Designing a minibinder against small ribosomal subunit protein bS18

The target is small ribosomal subunit protein bS18, from Bacteria candidate phyla: MKKKKDQKKRQIRIKKPEFCALCLEGYQKDVDYKDVLILSRFLTKRGKISSRSRSGLCAKHQRNLTNAIKLARFMALIPYIVQ

The starting binder is: SAEEAIRVLREIVEEGPESQEGIETLAALVIILMRNVESREQKREIKEIMEEIIRKYPNVPPELRRRMRLYIEEVDNQ

Predicted starting complex, target first:
Amino acid sequence: MKKKKDQKKRQIRIKKPEFCALCLEGYQKDVDYKDVLILSRFLTKRGKISSRSRSGLCAKHQRNLTNAIKLARFMALIPYIVQ
Amino acid sequence: SAEEAIRVLREIVEEGPESQEGIETLAALVIILMRNVESREQKREIKEIMEEIIRKYPNVPPELRRRMRLYIEEVDNQ
């Protein structure tokens, strides 16, 4: 006896937003690494940078967000010797 | 606004990052936020988030942990 193959994948729901959130908000400048509110909005519950498919950001904003987070990590590691 | 960032970061700390990259990102963002707020009340709130990160995530890089402890001390001395 063999089981029928039942390869239904309907759990692929629409997960990505229809529009880039930063474009909708009129955010035209590059995301600043110091803009923690924007950076934190696009972290997953697991703390990773949201992928484009999950974030819904356009390619430009996604690339800019990723770079800003990398810079924030770098700046957090550099010691401050001035007050 | 800083209030919204504090709320979001607190939620992320509660949910718990699963990866080392996530822990590092969380710690880095909290440090940057502390440097960019002026309100003493908000600094105290961020201090509490730093304390929770140090307590919950022993995997946080030592350099970031040391930086958070320095900020916690600074807030306690105000």
């Amino acid at each position: 006896m063999k089981k029928k193959k039942d390869q239904k994948k309907r759990q692929i729901r629409i997960k990505k937003p229809e529009f880039c959130a930063l474009c909708l908000e009129g955010y035209q400048k590059d995301v600043d690494y110091k803009d923690v509110l924007i950076l934190s909005r696009f972290l997953t519950k697991r703390g990773k940078i949201s992928s484009r498919s999950r974030s819904g950001l356009c390619a430009k904003h996604q690339r800019n967000l990723t770079n800003a987070i990398k810079l924030a990590r770098f700046m957090a590691l550099i010691p401050y010797i001035v007050q | 606004s800083a209030e919204e960032a504090i709320r979001v970061l607190r939620e992320i700390v509660e949910e718990g990052p699963e990866s080392q990259e996530g822990i590092e990102t969380l710690a880095a963002l909290v440090i940057i936020l502390m440097r960019n707020v002026e309100s003493r009340e908000q600094k105290r709130e961020i201090k509490e988030i730093m304390e929770e990160i140090i307590r919950k995530y022993p995997n946080v890089p030592p350099e970031l942990r040391r930086r958070m402890r320095l900020y916690i001390e600074e807030v306690d001395n105000q």

All structures and binding effects here are predicted by computation, and none has been measured.

What does N36→Q + E63→L + E74→I do to the starting binder? It gives a better predicted binder, which becomes the reference, the design that variants are built on and compared with. Binder N36 rests against target K34, whereas the longer glutamine hydrogen-bonds to that residue's backbone. Binder position 63 only grazes target L77 either way, and 74 makes no lasting contact. The new hydrogen bond is a plausible contributor, but neighbouring contacts also shift, and no single replacement can take the credit.

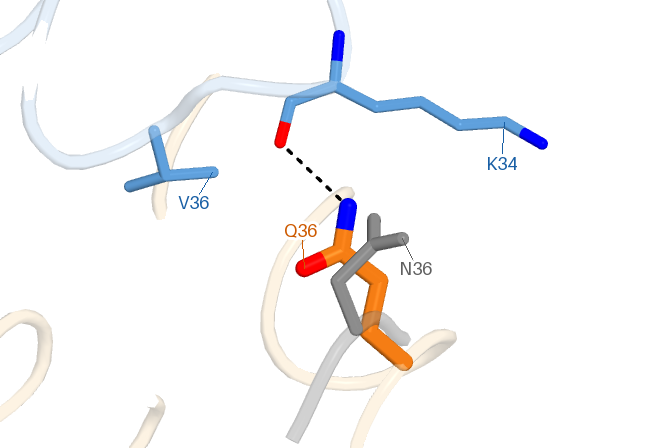
Binder N36→Q beside target K34 and V36, with the old side chain in gray, the new one in orange and target residues in blue. The close-ups each come from a single predicted structure, whose polar contacts are dashed; only those that persist from model to model count as bonds in the text.

How does A5→Y + E21→R + R35→N fare? This is a far poorer predicted binder, with no reliable placement on the target. In the reference, binder A5 touches target L37, binder E21 forms a salt bridge with target R73, and binder R35 hydrogen-bonds to the backbone of target M75, A76 and I78. Arginine at 21 would face a like charge, and asparagine at 35 may be too short to reach the backbone. Either could matter, as could the added bulk at 5.

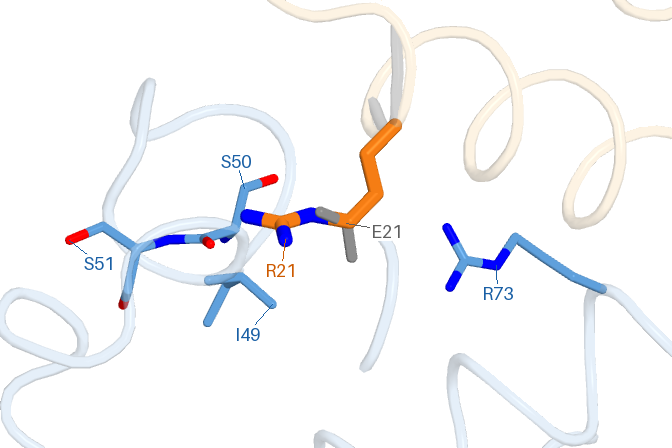
Binder E21→R near target I49, S50, S51 and R73, with the variant laid onto the earlier design's pose.

What about E18→Y + E21→S? Again the predicted binder is far poorer, and its position is uncertain. Binder E18 has no persistent contact in the reference, while serine at 21 cannot keep the salt bridge to target R73. Both variants lacking E21 fare badly, which suggests that this charge pair matters, though neither changes it alone.

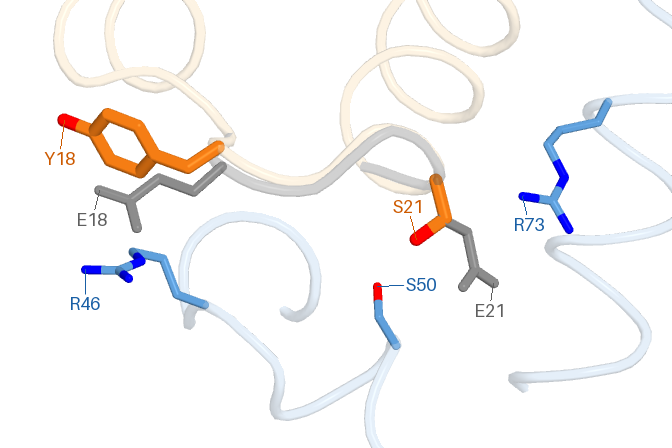
Binder E18→Y + E21→S near target R46, S50 and R73, with the variant laid onto the earlier design's pose.

Where does Q36→L + E45→Q + L63→E lead? It leads to a poorer predicted binder. Leucine at binder position 36 still touches target K34, but its side chain cannot hydrogen-bond. Binder position 45 stays clear of the target, and 63 still only brushes target L77. Binder R67 also loses its hydrogen bonds to the backbone of target A76 and I78, so weaker backbone recognition may explain the decline.

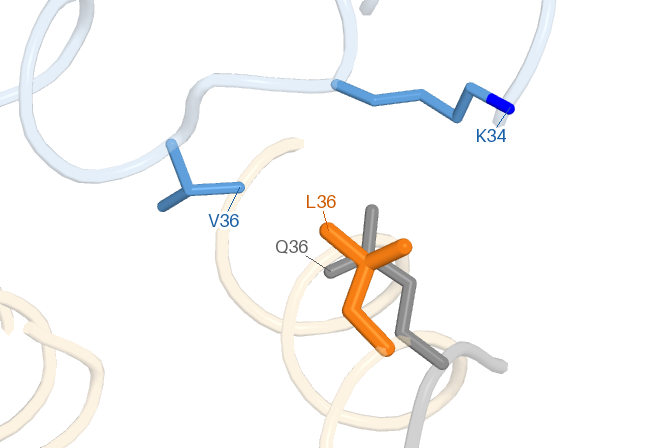
Binder Q36→L beside target K34 and V36.

What happens with G22→W + I31→L? The result is a far poorer predicted binder that finds no dependable pose. Binder G22 lies just within reach of target L43, and binder I31 sits against target A76. Exchanging the smallest residue for the largest could crowd the interface, although the reshaped side chain at 31 may contribute too.

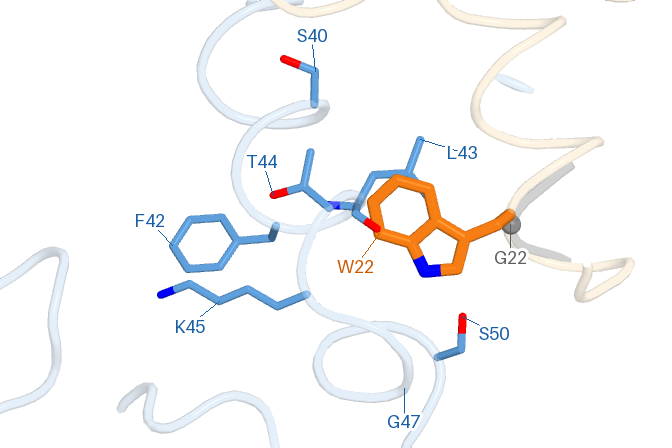
Binder G22→W near target S40, F42, L43, T44, K45, G47 and S50, with the variant laid onto the earlier design's pose.

Does I32→L on its own make a difference? The predicted binder is about as good as the reference, which stays in place. Both side chains contact target Y33 and A72, and leucine also reaches target M75, while a few contacts elsewhere come and go. This largely hydrophobic patch appears to accept either shape.

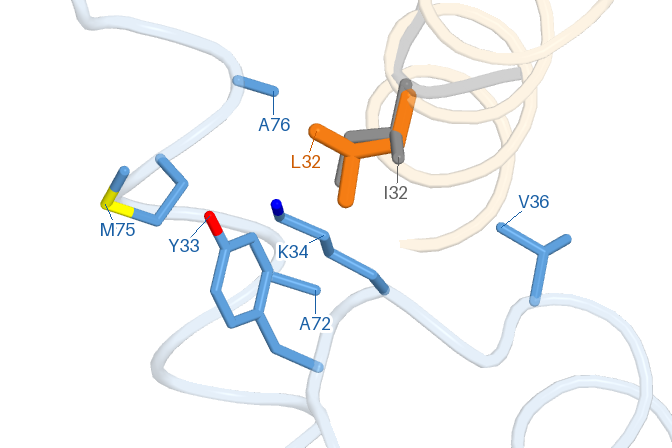
Binder I32→L among target Y33, K34, V36, A72, M75 and A76.

And A28→P? Proline makes a far poorer predicted binder, and the model cannot place it with confidence. Binder A28 lies within the second helix, against target R73. Proline lacks the amide hydrogen needed for a helical hydrogen bond, so it probably distorts the helix that carries much of the interface.

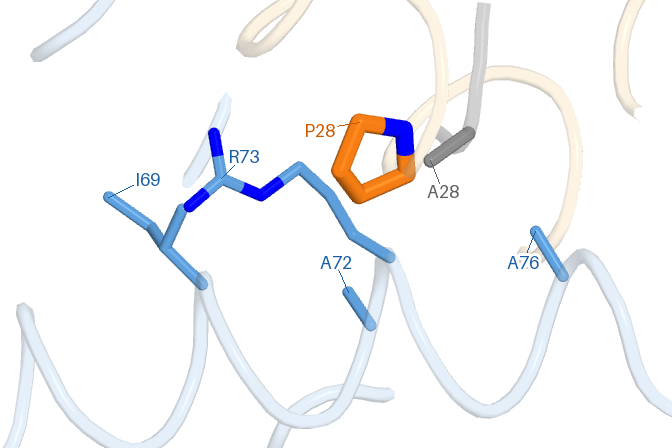
Binder A28→P near target I69, A72, R73 and A76, with the variant laid onto the earlier design's pose.

What comes of S19→D? This variant is a better predicted binder and takes over as the reference. Binder S19, in the loop between the first two helices, has no regular partner, but aspartate forms a salt bridge with target K48. Nearby, binder I12 moves from target T44 to K45, binder E15 also meets that lysine, and binder P17 settles against target R46. The added negative charge seems to draw this region onto the target's basic loop.

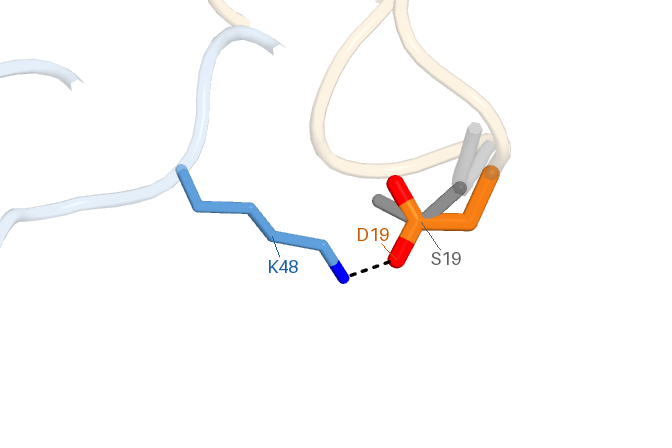
Binder S19→D and target K48, with the old binder laid onto the new pose.

How does P17→D + V30→T + I32→L compare? It is a poorer predicted binder. Aspartate at 17 gives up the proline's contact with target R46. Binder I12 and E15 lose target K45, and binder E18 loses a salt bridge to target R46. Binder position 30 has no steady contact before or after, and leucine at 32 trades target V36 for M75. Since I32→L was neutral earlier, suspicion falls on the loop.

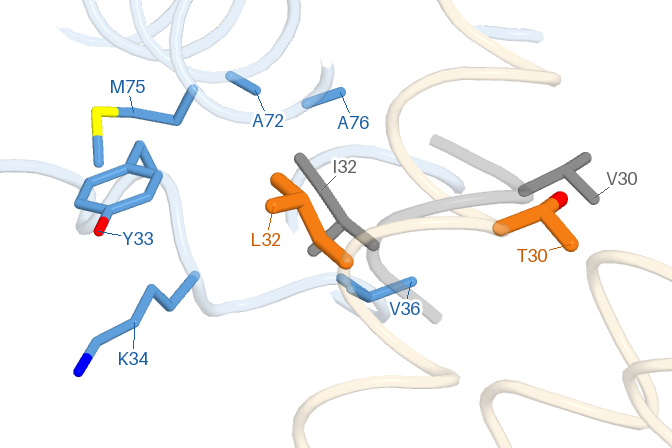
Binder I32→L + V30→T, with target Y33, K34, V36, A72, M75 and A76.

What does P17→D do alone? It too yields a poorer predicted binder. The aspartate scarcely reaches target R46, and the same neighbouring contacts with target K45 and R46 disappear, so this replacement is enough to cause a decline. An acid near a basic loop is evidently no guarantee of a salt bridge. Proline's rigid ring may hold the binder loop in a shape that lets its neighbours engage.

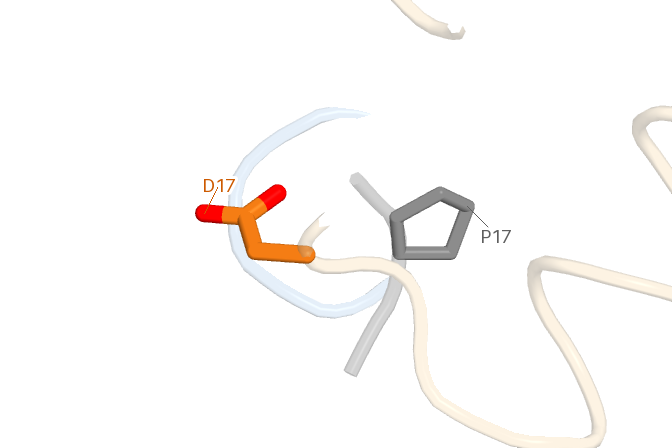
Binder P17→D, with the old binder laid onto the new pose and no target residue close enough to be drawn.

What is the effect of I12→M? Methionine gives a poorer predicted binder. Binder I12 lies against both target L43 and K45, whereas methionine keeps only L43. The branched, less flexible isoleucine probably fits better between the leucine and the hydrocarbon stretch of the lysine.

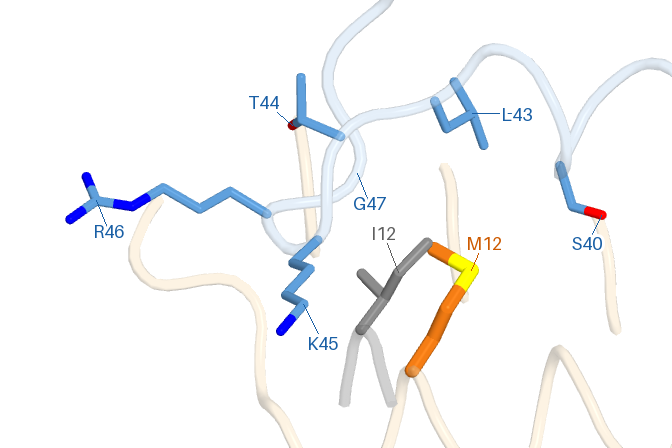
Binder I12→M near target S40, L43, T44, K45, R46 and G47.

Where does V8→I + V13→A leave the design? A better predicted binder emerges, and it is now the reference. Binder V8 touches target S40, and isoleucine, one carbon larger, extends that contact to target R41. Neither residue at binder position 13 engages the target consistently. Fuller packing at 8 is the visible explanation, though an indirect effect from 13 cannot be excluded.

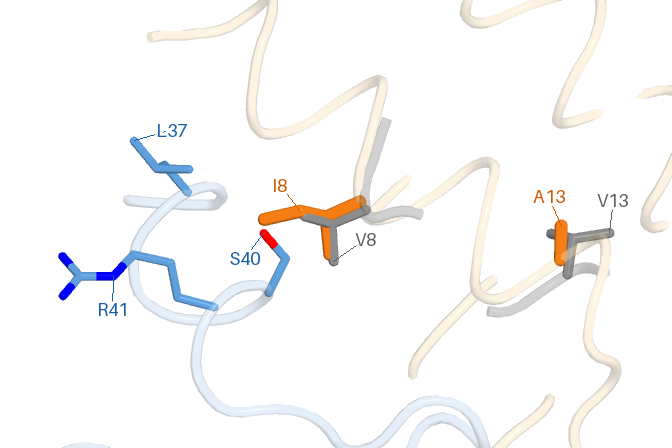
Binder V8→I + V13→A, with target L37, S40 and R41.

What follows from Q36→G? The predicted binder is far poorer, with no trustworthy arrangement of the complex. Glycine removes the binder side chain that hydrogen-bonds to the backbone of target K34. The variant with leucine here also lacked that bond and suffered less, so glycine may do further harm by removing all packing and loosening the end of the helix.

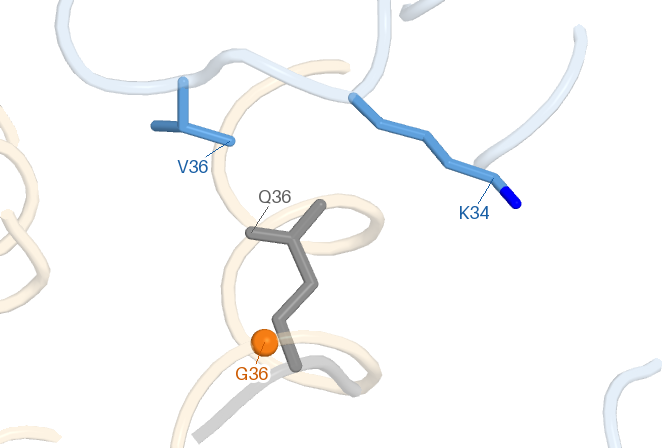
Binder Q36→G beside target K34 and V36, with the variant laid onto the earlier design's pose.

How about E11→L + I31→L? This pair makes a poorer predicted binder. Binder E11 forms a salt bridge with target K45 and binder I31 contacts target A76, but neither leucine keeps a stable contact. Binder R35 also loses its hydrogen bonds to the backbone of target M75 and I78. With losses in two separate regions, the cost cannot be assigned to one replacement.

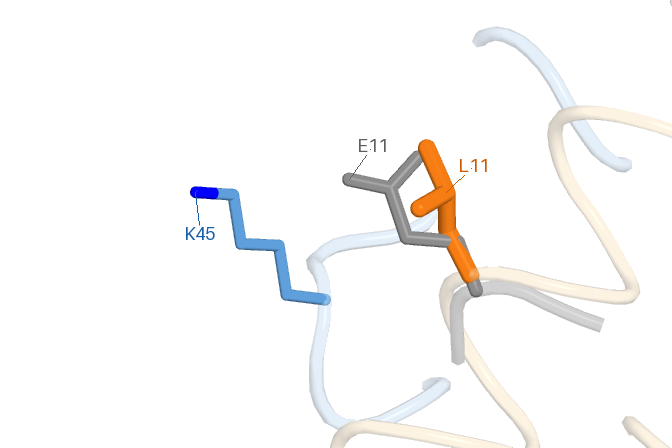
Binder E11→L and target K45.

What does R67→Q + Q78→G change? As a predicted binder it is about level with the reference, and it is not carried forward. Binder R67 hydrogen-bonds to the backbone of target A76 and I78, and glutamine keeps the bond to I78. Glycine at the binder's end gives up only a glancing touch on target Q83. A neutral hydrogen-bonding side chain therefore seems adequate at 67.

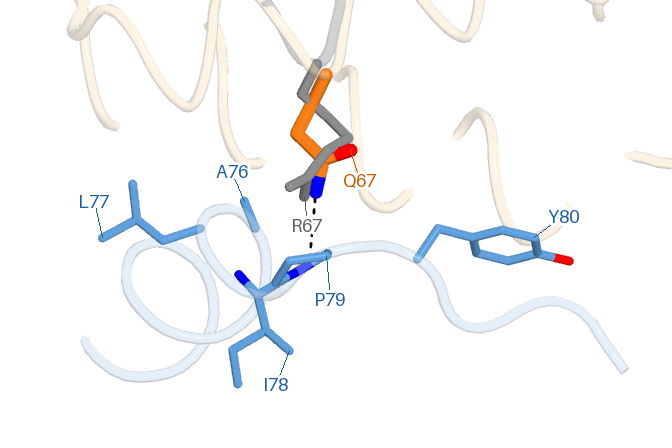
Binder R67→Q near target A76, L77, I78, P79 and Y80.

What happens with P17→Y? Tyrosine produces a far poorer predicted binder. It hardly meets target R46, binder I12 loses target K45, and the salt bridge between binder D19 and target K48 breaks. A new contact between binder T25 and target I69 does not compensate. Two very different replacements at 17 both disturb the surrounding contacts, which supports the idea that proline shapes the loop.

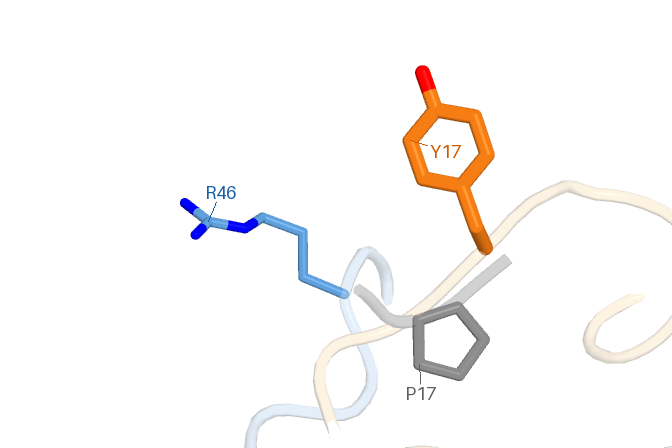
Binder P17→Y and target R46.

And how does E15→D + L29→D + R35→V turn out? It is a far poorer predicted binder, for which no convincing pose is found. In the reference, binder E15 lies against target K45, binder L29 against target L39 and S40, and binder R35 hydrogen-bonds to the backbone of target M75 and I78 while touching Y80. The variant shortens the first, puts a charge into a hydrophobic contact at the second, and removes side-chain hydrogen bonding from the third. Any of these could be responsible.

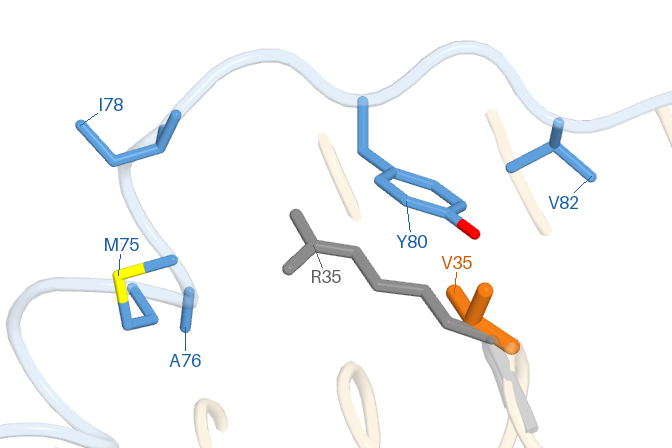
Binder R35→V near target M75, A76, I78, Y80 and V82, with the variant laid onto the earlier design's pose.

The best design overall carries V8→I + V13→A + S19→D + N36→Q + E63→L + E74→I. It is a far better predicted binder than the start, and its interface is modelled with confidence.

Its sequence is: SAEEAIRILREIAEEGPEDQEGIETLAALVIILMRQVESREQKREIKEIMEEIIRKYPNVPPLLRRRMRLYIEIVDNQ

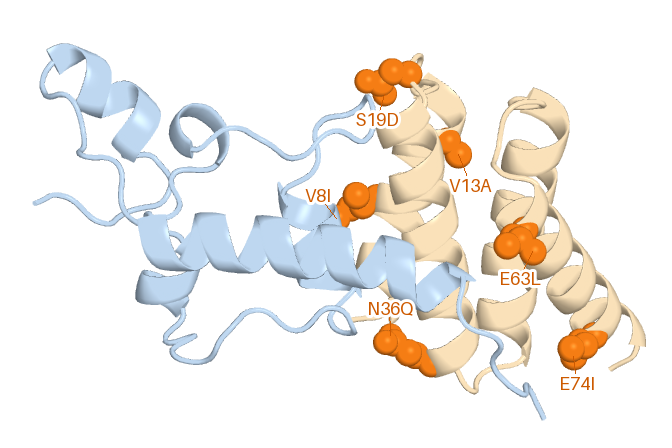
The whole final complex, with the target in pale blue, the binder in pale orange and side chains that differ from the start as orange spheres.

So what does this target want from a binder? The predictions favor a hydrophobic centre on an unbroken helix. Binder A28, L29, I31, I32 and L33 cover target Y33, V36, L39, A72, R73 and A76, with leucine also acceptable at 32, while binder L63 and L64 meet target L77. On the first helix, isoleucine suits binder position 8, against target S40 and R41, and position 12, against target L43 and K45.

Around that centre, the predictions favor acids that reach a basic partner: binder E11 with target K45, binder D19 with target K48, and binder E21 with target R73. Of these, only D19 is supported by a replacement made alone. They also favor long polar side chains that hydrogen-bond to the target's backbone, namely binder Q36 at target K34, and binder R35 and R67 along target M75 to I78, where glutamine appears to serve at 67 too.

Finally, the predictions favor keeping proline at binder position 17 in the loop, and avoiding proline at 28, glycine at 36 and methionine at 12. Bulk at 22, charge at 29, loss of the acid at 21 and shorter side chains at 35 also look risky, although each appears only alongside other replacements.